The target is the membrane-bound lysozyme-inhibitor of c-type lysozyme from Rhizobiaceae.

Target sequence: MSRTKNGMPALAGAVFLMSLTPAFAEDKTGVIYRCDDGKGVTASFLTASNEVLLTTDGQSFRLPQGLSGSGARYTDGSVLFWIKGNDAQLEAPGRSTSCHVQ

Starting antibody Fv, with heavy (HC) and light (LC) chains each numbered sequentially: VH: QVQLVQSGAEVKKPGASVKVSCKASGYTFTSYIINWMRQAPGQGLEWMGWIDTKYGDTTYADKFQGRVTFTLDTSISTAYMELSRLRSDDTAVYYCARDGGGGETIAGFDIWGQGTLVTVSS VL: DVVMTQSPLSLPVTLGQPASISCRSSQSFESRDSENLLHWYLQKPGQSPQLLIYEVSNRDSGVPDRFSGSGSGTDFTLKISRVEAEDVGVYYCMQEDFKTYTFGQGTKLEIK

Folding the sequences together gives this model.
Amino acid sequence: MSRTKNGMPALAGAVFLMSLTPAFAEDKTGVIYRCDDGKGVTASFLTASNEVLLTTDGQSFRLPQGLSGSGARYTDGSVLFWIKGNDAQLEAPGRSTSCHVQ
Amino acid sequence: QVQLVQSGAEVKKPGASVKVSCKASGYTFTSYIINWMRQAPGQGLEWMGWIDTKYGDTTYADKFQGRVTFTLDTSISTAYMELSRLRSDDTAVYYCARDGGGGETIAGFDIWGQGTLVTVSS
Amino acid sequence: DVVMTQSPLSLPVTLGQPASISCRSSQSFESRDSENLLHWYLQKPGQSPQLLIYEVSNRDSGVPDRFSGSGSGTDFTLKISRVEAEDVGVYYCMQEDFKTYTFGQGTKLEIK
């Protein structure tokens, strides 16, 4: 049984009448982070595939979402982008920095 | 019922290795991170690291890097912690705990195993 | 490295009286959201630790409302409004710092 922050059990296997109202989270594109190493990160979150597209320092990365205890952790095993609210951690070869949403 | 059940107590000699198991039941094992802690006699809790049970990637605390290995057998919903080159100061109770996950789930370590005493004596 | 410092380390309390436990981080976090990832655990004698409070102030399911958490930045507090006999044990704060976790050294609560 899953527990929620409000103490209510999560609905599992609930039967819904098909609703025509949209219930899907939209992609969030072009989110700009300022990082402590002086470089920026632009992130686009792809909710259909649970991925992030990063553009930073002239490079682009497509990172799938892994498990985390908090926030959203995106990694391909070499690059890590982990967001928690308005904060993020970026790890890449030769680069490790904290970032914050502008 | 949601629980983590750990393997039994172990007695080891210095220089040996120990492998502690942590079997999950009552929830989807591959949906939650497993953390490992230890507690030396009369001492506080010490975090050792975690494993992503879906993809198998790990994070180890610096103190244990190079000596500890986390592994999985997802077919039996079990995580393992192996600590090598044991010393007498590795004598402790070792715990596994489920991380409550992100989003709408409870944060923090919401389900703990019962602990496994590992005694290292010459 | 982050060090979490609890105060006091030993806390004798008369039944029915309030108790307060402090937890302080040795480093400022660079972000407000990372600073909110502070949790409290109780380890009763002979038992595994159990979650009490997550994310500073949220009680886990089944935790009595006499327990409350507060704080921000580097300073956090766990309060028990009226100590009961079943509250005896060691209280730990734990800070989550992106990839890693750090426990405080513990506060042993005893009935005097």

Every structure and outcome here comes from a computer prediction, and none is measured in an experiment.

Q: Is the HC S31K + HC I33L mutant predicted to bind more tightly than the starting design?

A: Yes, more tightly, and it becomes the best design so far. In CDR-H1, Lys31 grazes target Leu67 as serine does, and Leu33 rests on target Leu67 and Ser68 as isoleucine does. Elsewhere, contacts with target Arg3 and Lys5 disappear. The contacts do not explain the gain, and neither mutation can be credited alone.

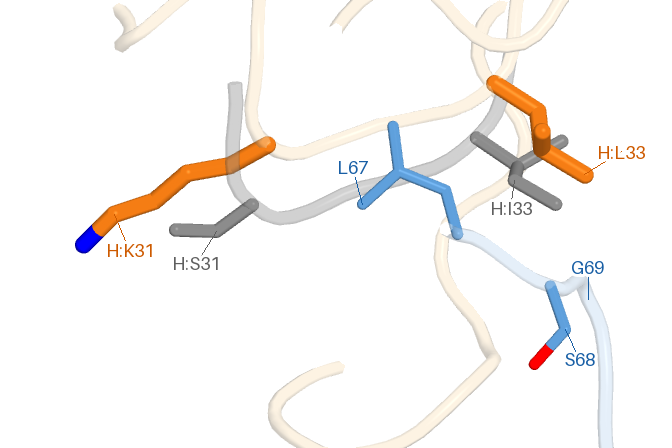
HC S31K + HC I33L, with old side chains gray, new ones orange, and target Leu67, Ser68 and Gly69 blue. Throughout, dashed lines are the polar contacts of just the one model drawn; the text follows the consensus of the predictions, so the two can differ.

Q: Does HC G103A + LC E55Q do anything to predicted binding?

A: Not really, it is neutral, and neither mutation is kept. HC position 103 trades a glancing contact with target Arg3 for one with Gly71. LC position 55 has no stable partner before or after.

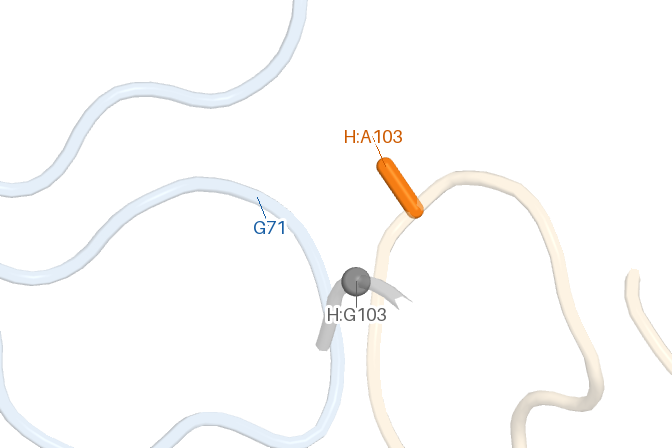
HC G103A near target Gly71, with the old binder overlaid on the new pose.

Q: Could HC Y55L give the binder a tighter hold?

A: Yes, a tighter hold is predicted, and the mutation is carried forward. Leucine replaces tyrosine against target Gly66, while neighbouring HC Lys54 gains a hydrogen bond to the target Gln65 backbone. LC Ser31 also bonds to target Asp87, and LC Tyr54 regains target Lys5, though LC Phe98 leaves Asp87. The smaller side chain may let CDR-H2 settle better against this target loop.

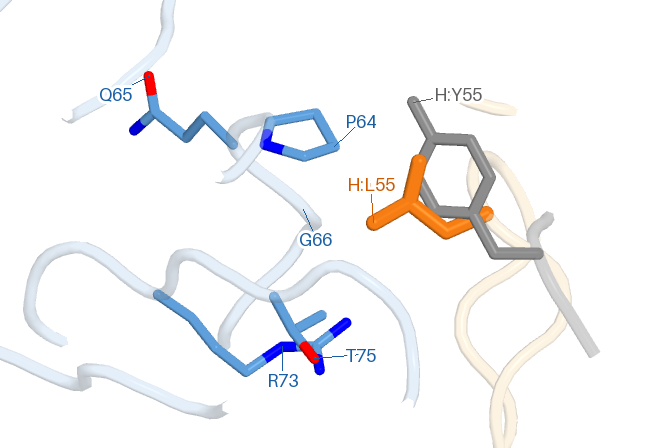
HC Y55L beside target Pro64, Gln65 and Gly66.

Q: Does the HC D99S mutant bind more tightly than the best design so far?

A: No, it is predicted to bind about as tightly, so Asp99 stays. Serine loses aspartate's faint contact with target Gly69. The pose shifts, and HC glycines 100 to 102 form backbone hydrogen bonds with target Ser68 and Gly69. Lost contacts with target Arg3, Lys5 and Asp87 may offset these.

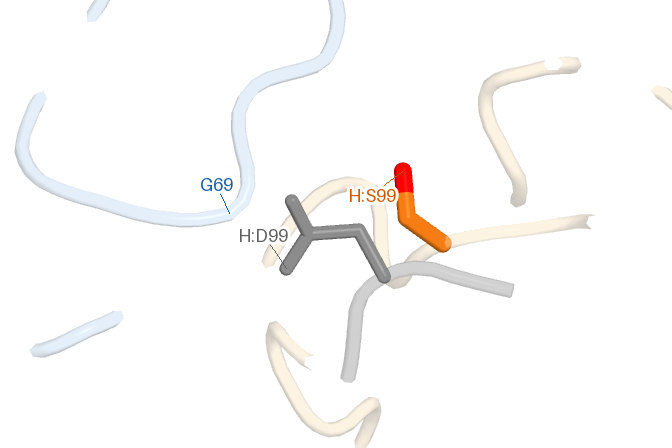
HC D99S near target Gly69.

Q: Does LC L37D affect binding at all?

A: Not really, the computed effect is neutral, and leucine remains. Packing against target Ser70 becomes a hydrogen bond to it, while LC Ser31 loses its bond to target Asp87. This small polar serine seems to accept either kind of neighbour.

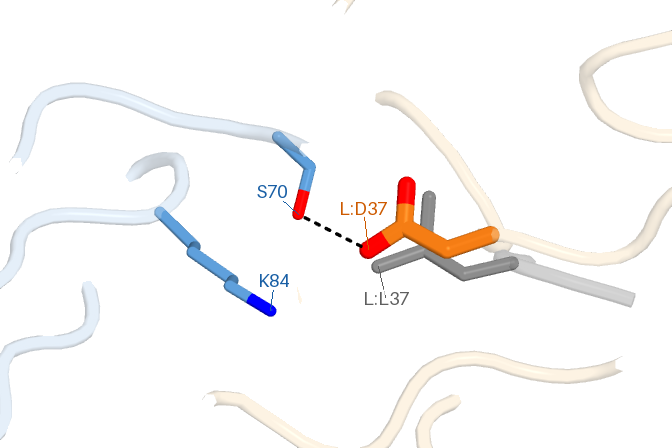
LC L37D beside target Ser70 and Lys84.

Q: Could HC E104M tighten the hold on the target?

A: No, the modelled hold stays similar, and the mutation is dropped. Glutamate only brushes target Thr4 and Lys5, and methionine finds no lasting contact. Packing on target Arg3 and Lys5 also goes, suggesting that the target's N-terminal stretch contributes little.

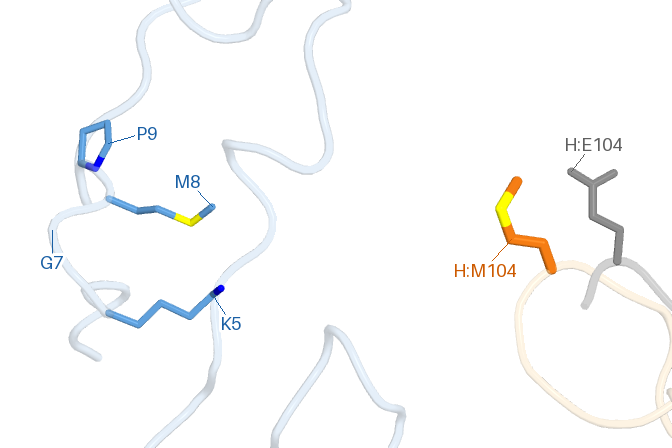
HC E104M near target Lys5, Gly7, Met8 and Pro9.

Q: Does the HC D52W mutant bind more tightly than the best design so far?

A: No, it is predicted to bind far less tightly and is discarded. HC Asp52 lies against target Leu67, hydrogen-bonds to its backbone and forms a salt bridge with target Arg73. Tryptophan is bulky and uncharged, so it probably disrupts this arrangement, but the mutant cannot be placed reliably enough to tell.

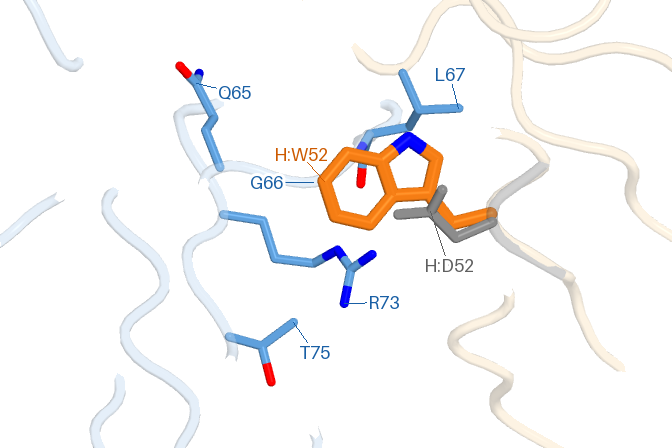
HC D52W overlaid on the earlier pose, near target Leu67 and Arg73.

Q: Does LC E96Y + LC F98T do anything to binding?

A: Yes, it weakens predicted binding and is not kept. In CDR-L3, Glu96 hydrogen-bonds to target Ser70 and pairs with the charge of target Lys84, whereas tyrosine only leans on Gly69 and Ser70. LC Thr98 keeps the backbone bond to Lys84 but loses phenylalanine's packing on target Trp82, Lys84 and Gln89. The salt bridge from LC Lys99 to target Glu91 also breaks. Either mutation could be responsible.

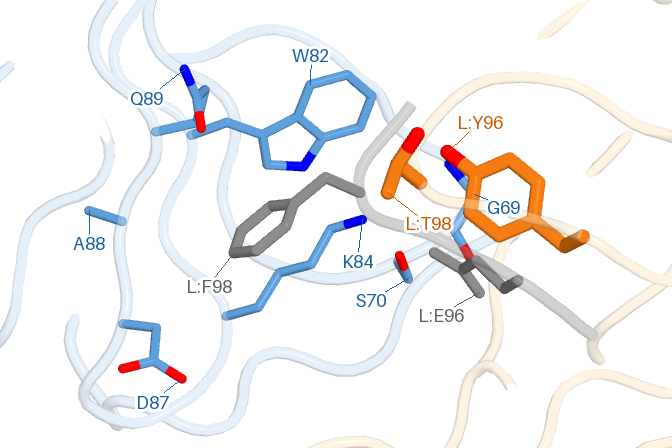
LC E96Y + LC F98T beside target Ser70, Trp82, Lys84 and Gln89.

Q: Could HC D52V give the binder a tighter hold?

A: No, a much looser hold is predicted, so aspartate stays. No dependable pose emerges to show valine's contacts. Valine is close to aspartate in size, which suggests that the carboxylate's bonds to target Arg73 and the Leu67 backbone are what matter.

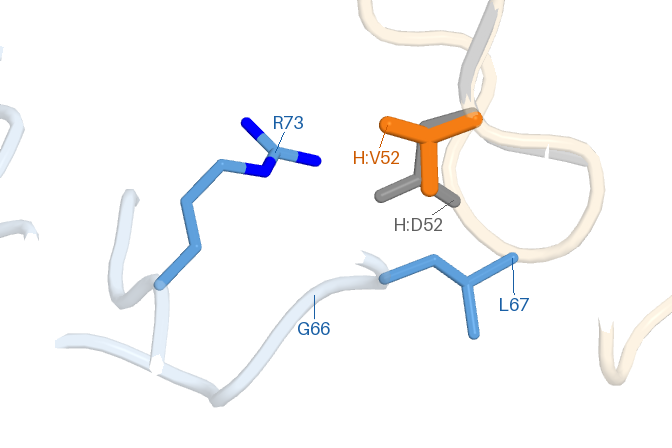
HC D52V overlaid on the earlier pose, near target Gly66, Leu67 and Arg73.

Q: Is the HC D99Q mutant expected to bind more tightly than the best design so far?

A: Yes, more tightly, and the mutation is carried forward. Aspartate hardly reaches target Gly69, while glutamine packs against it. Serine also removes the charge but brings no gain, so the longer reach is the likelier explanation.

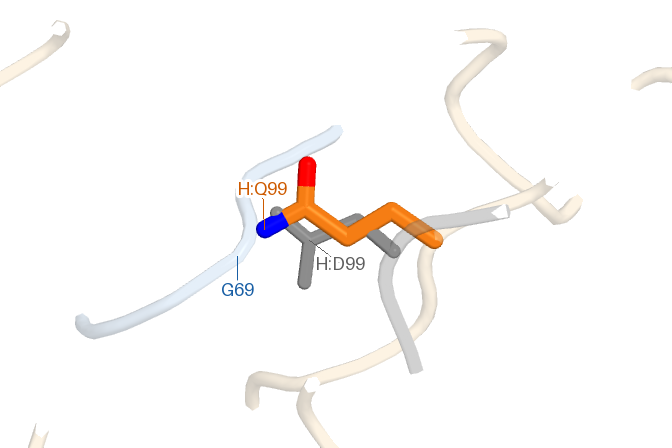
HC D99Q beside target Gly69.

Q: Does LC E96Q + LC K99V change binding at all?

A: Yes, it weakens modelled binding and is set aside. LC Gln96 bonds to the target Gly69 backbone, replacing glutamate's links to target Ser70 and Lys84. LC Val99 still touches target Trp82 but cannot pair with Glu91. Losing these salt bridges plausibly explains the result, though their shares cannot be separated.

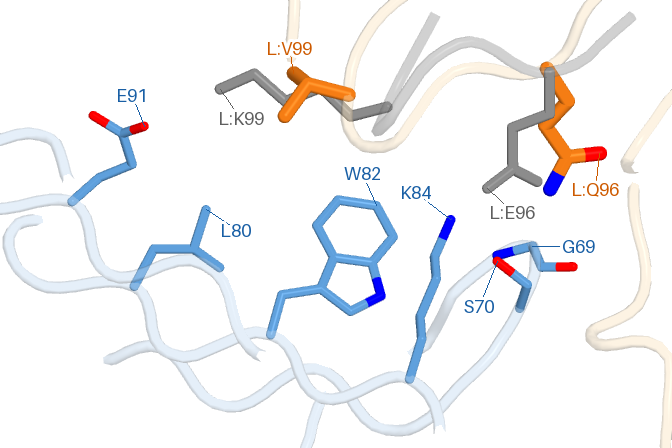
LC E96Q + LC K99V beside target Gly69, Trp82, Lys84 and Glu91.

Q: Could HC L33F + HC T53Q tighten the hold?

A: No, the computed hold is far looser, and both are dropped. HC Phe33 keeps leucine's contacts and reaches target Arg73, while HC Gln53 loses threonine's slight touch on target Leu67. The binder shifts, HC Trp50 leaves Arg73, and HC Asp52 and Lys54 lose their bonds to the target backbone. The ring may displace CDR-H2, although this pair does not isolate it.

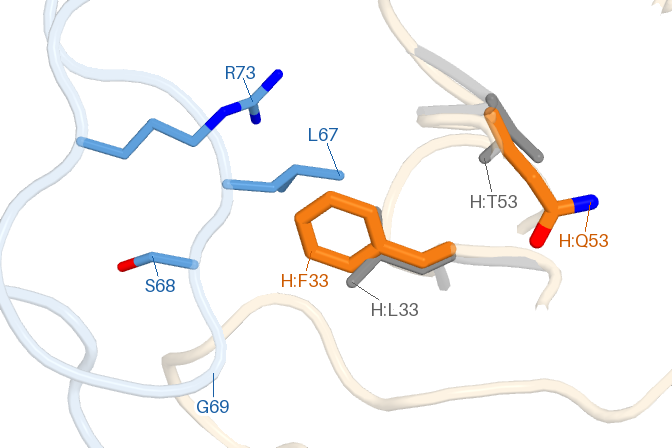
HC L33F + HC T53Q near target Leu67 and Arg73, with the old binder overlaid on the new pose.

Q: Does the HC L33Y mutant bind more tightly than the best design so far?

A: No, far less tightly in the prediction, so leucine stays. Beyond leucine's packing, tyrosine touches target Gly69 and Trp82 and hydrogen-bonds to Arg73 and the Leu67 backbone. Yet the pose shifts, and the same HC Trp50, Asp52 and Lys54 contacts vanish. An aromatic ring here apparently costs its neighbours more than it adds.

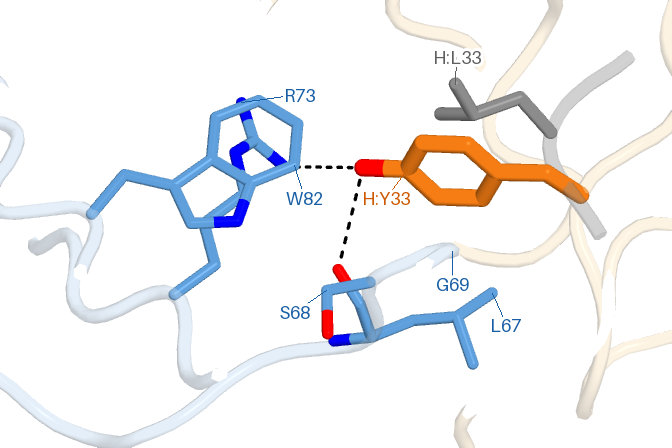
HC L33Y beside target Leu67, Arg73 and Trp82.

Q: Does LC K99W do anything to binding?

A: Yes, it weakens predicted binding and is not adopted. Lysine lies against target Trp82 and forms a salt bridge with Glu91. Tryptophan spreads over target Leu80, Trp82, Gln89 and Glu91, but the broader packing seems not to replace the charge pair.

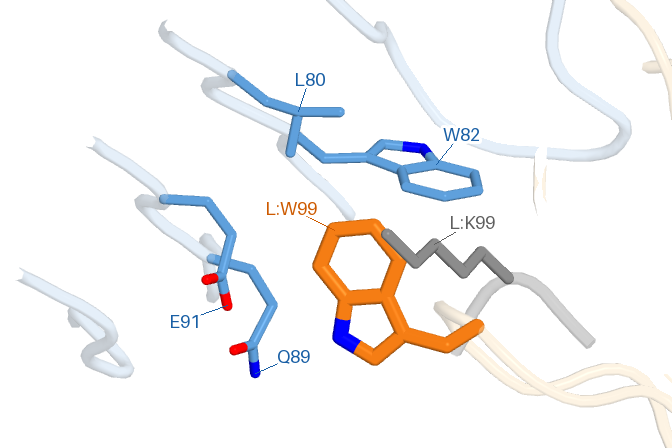
LC K99W beside target Leu80, Trp82, Gln89 and Glu91.

Q: Could HC D57K give the binder a tighter hold?

A: No, the expected hold is much looser, and aspartate remains. Its salt bridge with target Arg73 is lost, and lysine merely skims Arg73 and Gly77. Placing a positive charge beside arginine probably turns attraction into repulsion.

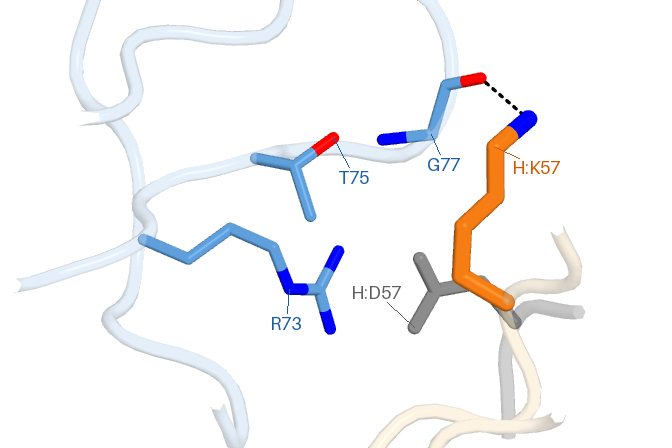
HC D57K near target Arg73, Thr75 and Gly77.

Q: Does the HC D52A + HC G101Y mutant bind more tightly than the best design so far?

A: No, it is predicted to bind far less tightly and is discarded. HC Gly101 only brushes target Ser68 and Gly69, and the mutant's pose is too uncertain to read. Removing HC Asp52's bonds to target Leu67 and Arg73 is a likely cause, given the other mutations there, but tyrosine may contribute.

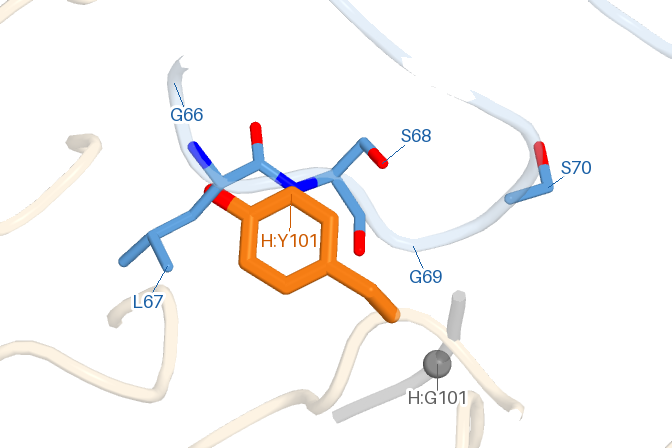
HC G101Y overlaid on the earlier pose, near target Ser68 and Gly69.

Q: Does LC D33R affect binding at all?

A: Not really, it is predicted to be neutral and is not kept. Aspartate sits at the fringe of target Lys84, Gly85 and Asn86, and arginine makes no consistent contact. Reversing a charge seems to matter little where it has no firm partner.

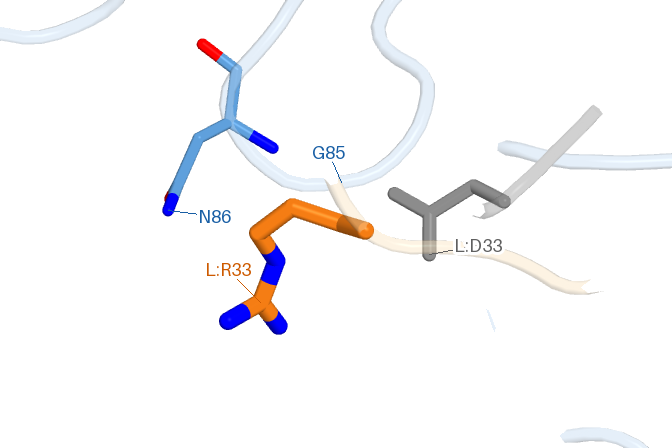
LC D33R near target Gly85 and Asn86, with the old binder overlaid on the new pose.

The best design overall carries HC S31K + HC I33L + HC Y55L + HC D99Q and is predicted to bind far better than the start, with a confidently modelled interface.

Final design: VH: QVQLVQSGAEVKKPGASVKVSCKASGYTFTKYLINWMRQAPGQGLEWMGWIDTKLGDTTYADKFQGRVTFTLDTSISTAYMELSRLRSDDTAVYYCARQGGGGETIAGFDIWGQGTLVTVSS VL: DVVMTQSPLSLPVTLGQPASISCRSSQSFESRDSENLLHWYLQKPGQSPQLLIYEVSNRDSGVPDRFSGSGSGTDFTLKISRVEAEDVGVYYCMQEDFKTYTFGQGTKLEIK

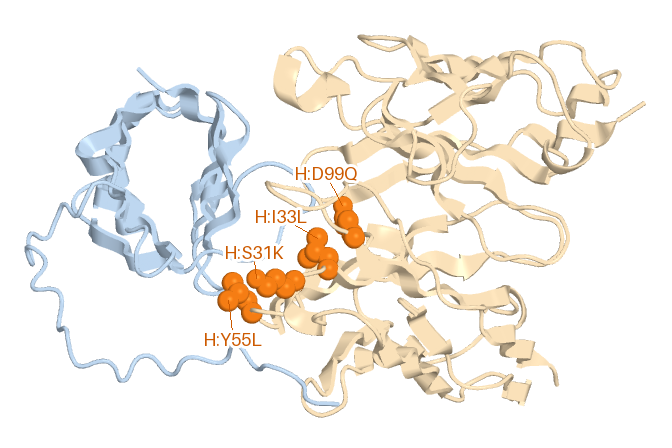
The final complex, with the target pale blue, the binder pale orange and the mutated side chains as orange spheres.

The predictions favor a binder that follows the target's Gln65 to Ser70 loop closely and matches the charges on the nearby strands. Target Arg73 calls for aspartates at HC 52 and 57, with HC Trp50 lying against it and target Trp82. Along the loop, the favored side chains are leucines at HC 33 and 55 and a glutamine at HC 99 long enough to reach target Gly69, while HC Asp52 and Lys54 bond to the target backbone.

On the light chain, the predictions favor keeping LC Glu96 opposite target Lys84, LC Phe98 on target Trp82 and LC Lys99 opposite target Glu91, although only position 99 is tested alone.

They disfavor aromatic rings at HC 33, replacing HC Asp52, a positive charge at HC 57, and trading the CDR-L3 salt bridges for packing. Mutations at loosely engaged positions, such as HC 103 and 104 or LC 33 and 55, leave predicted binding about the same.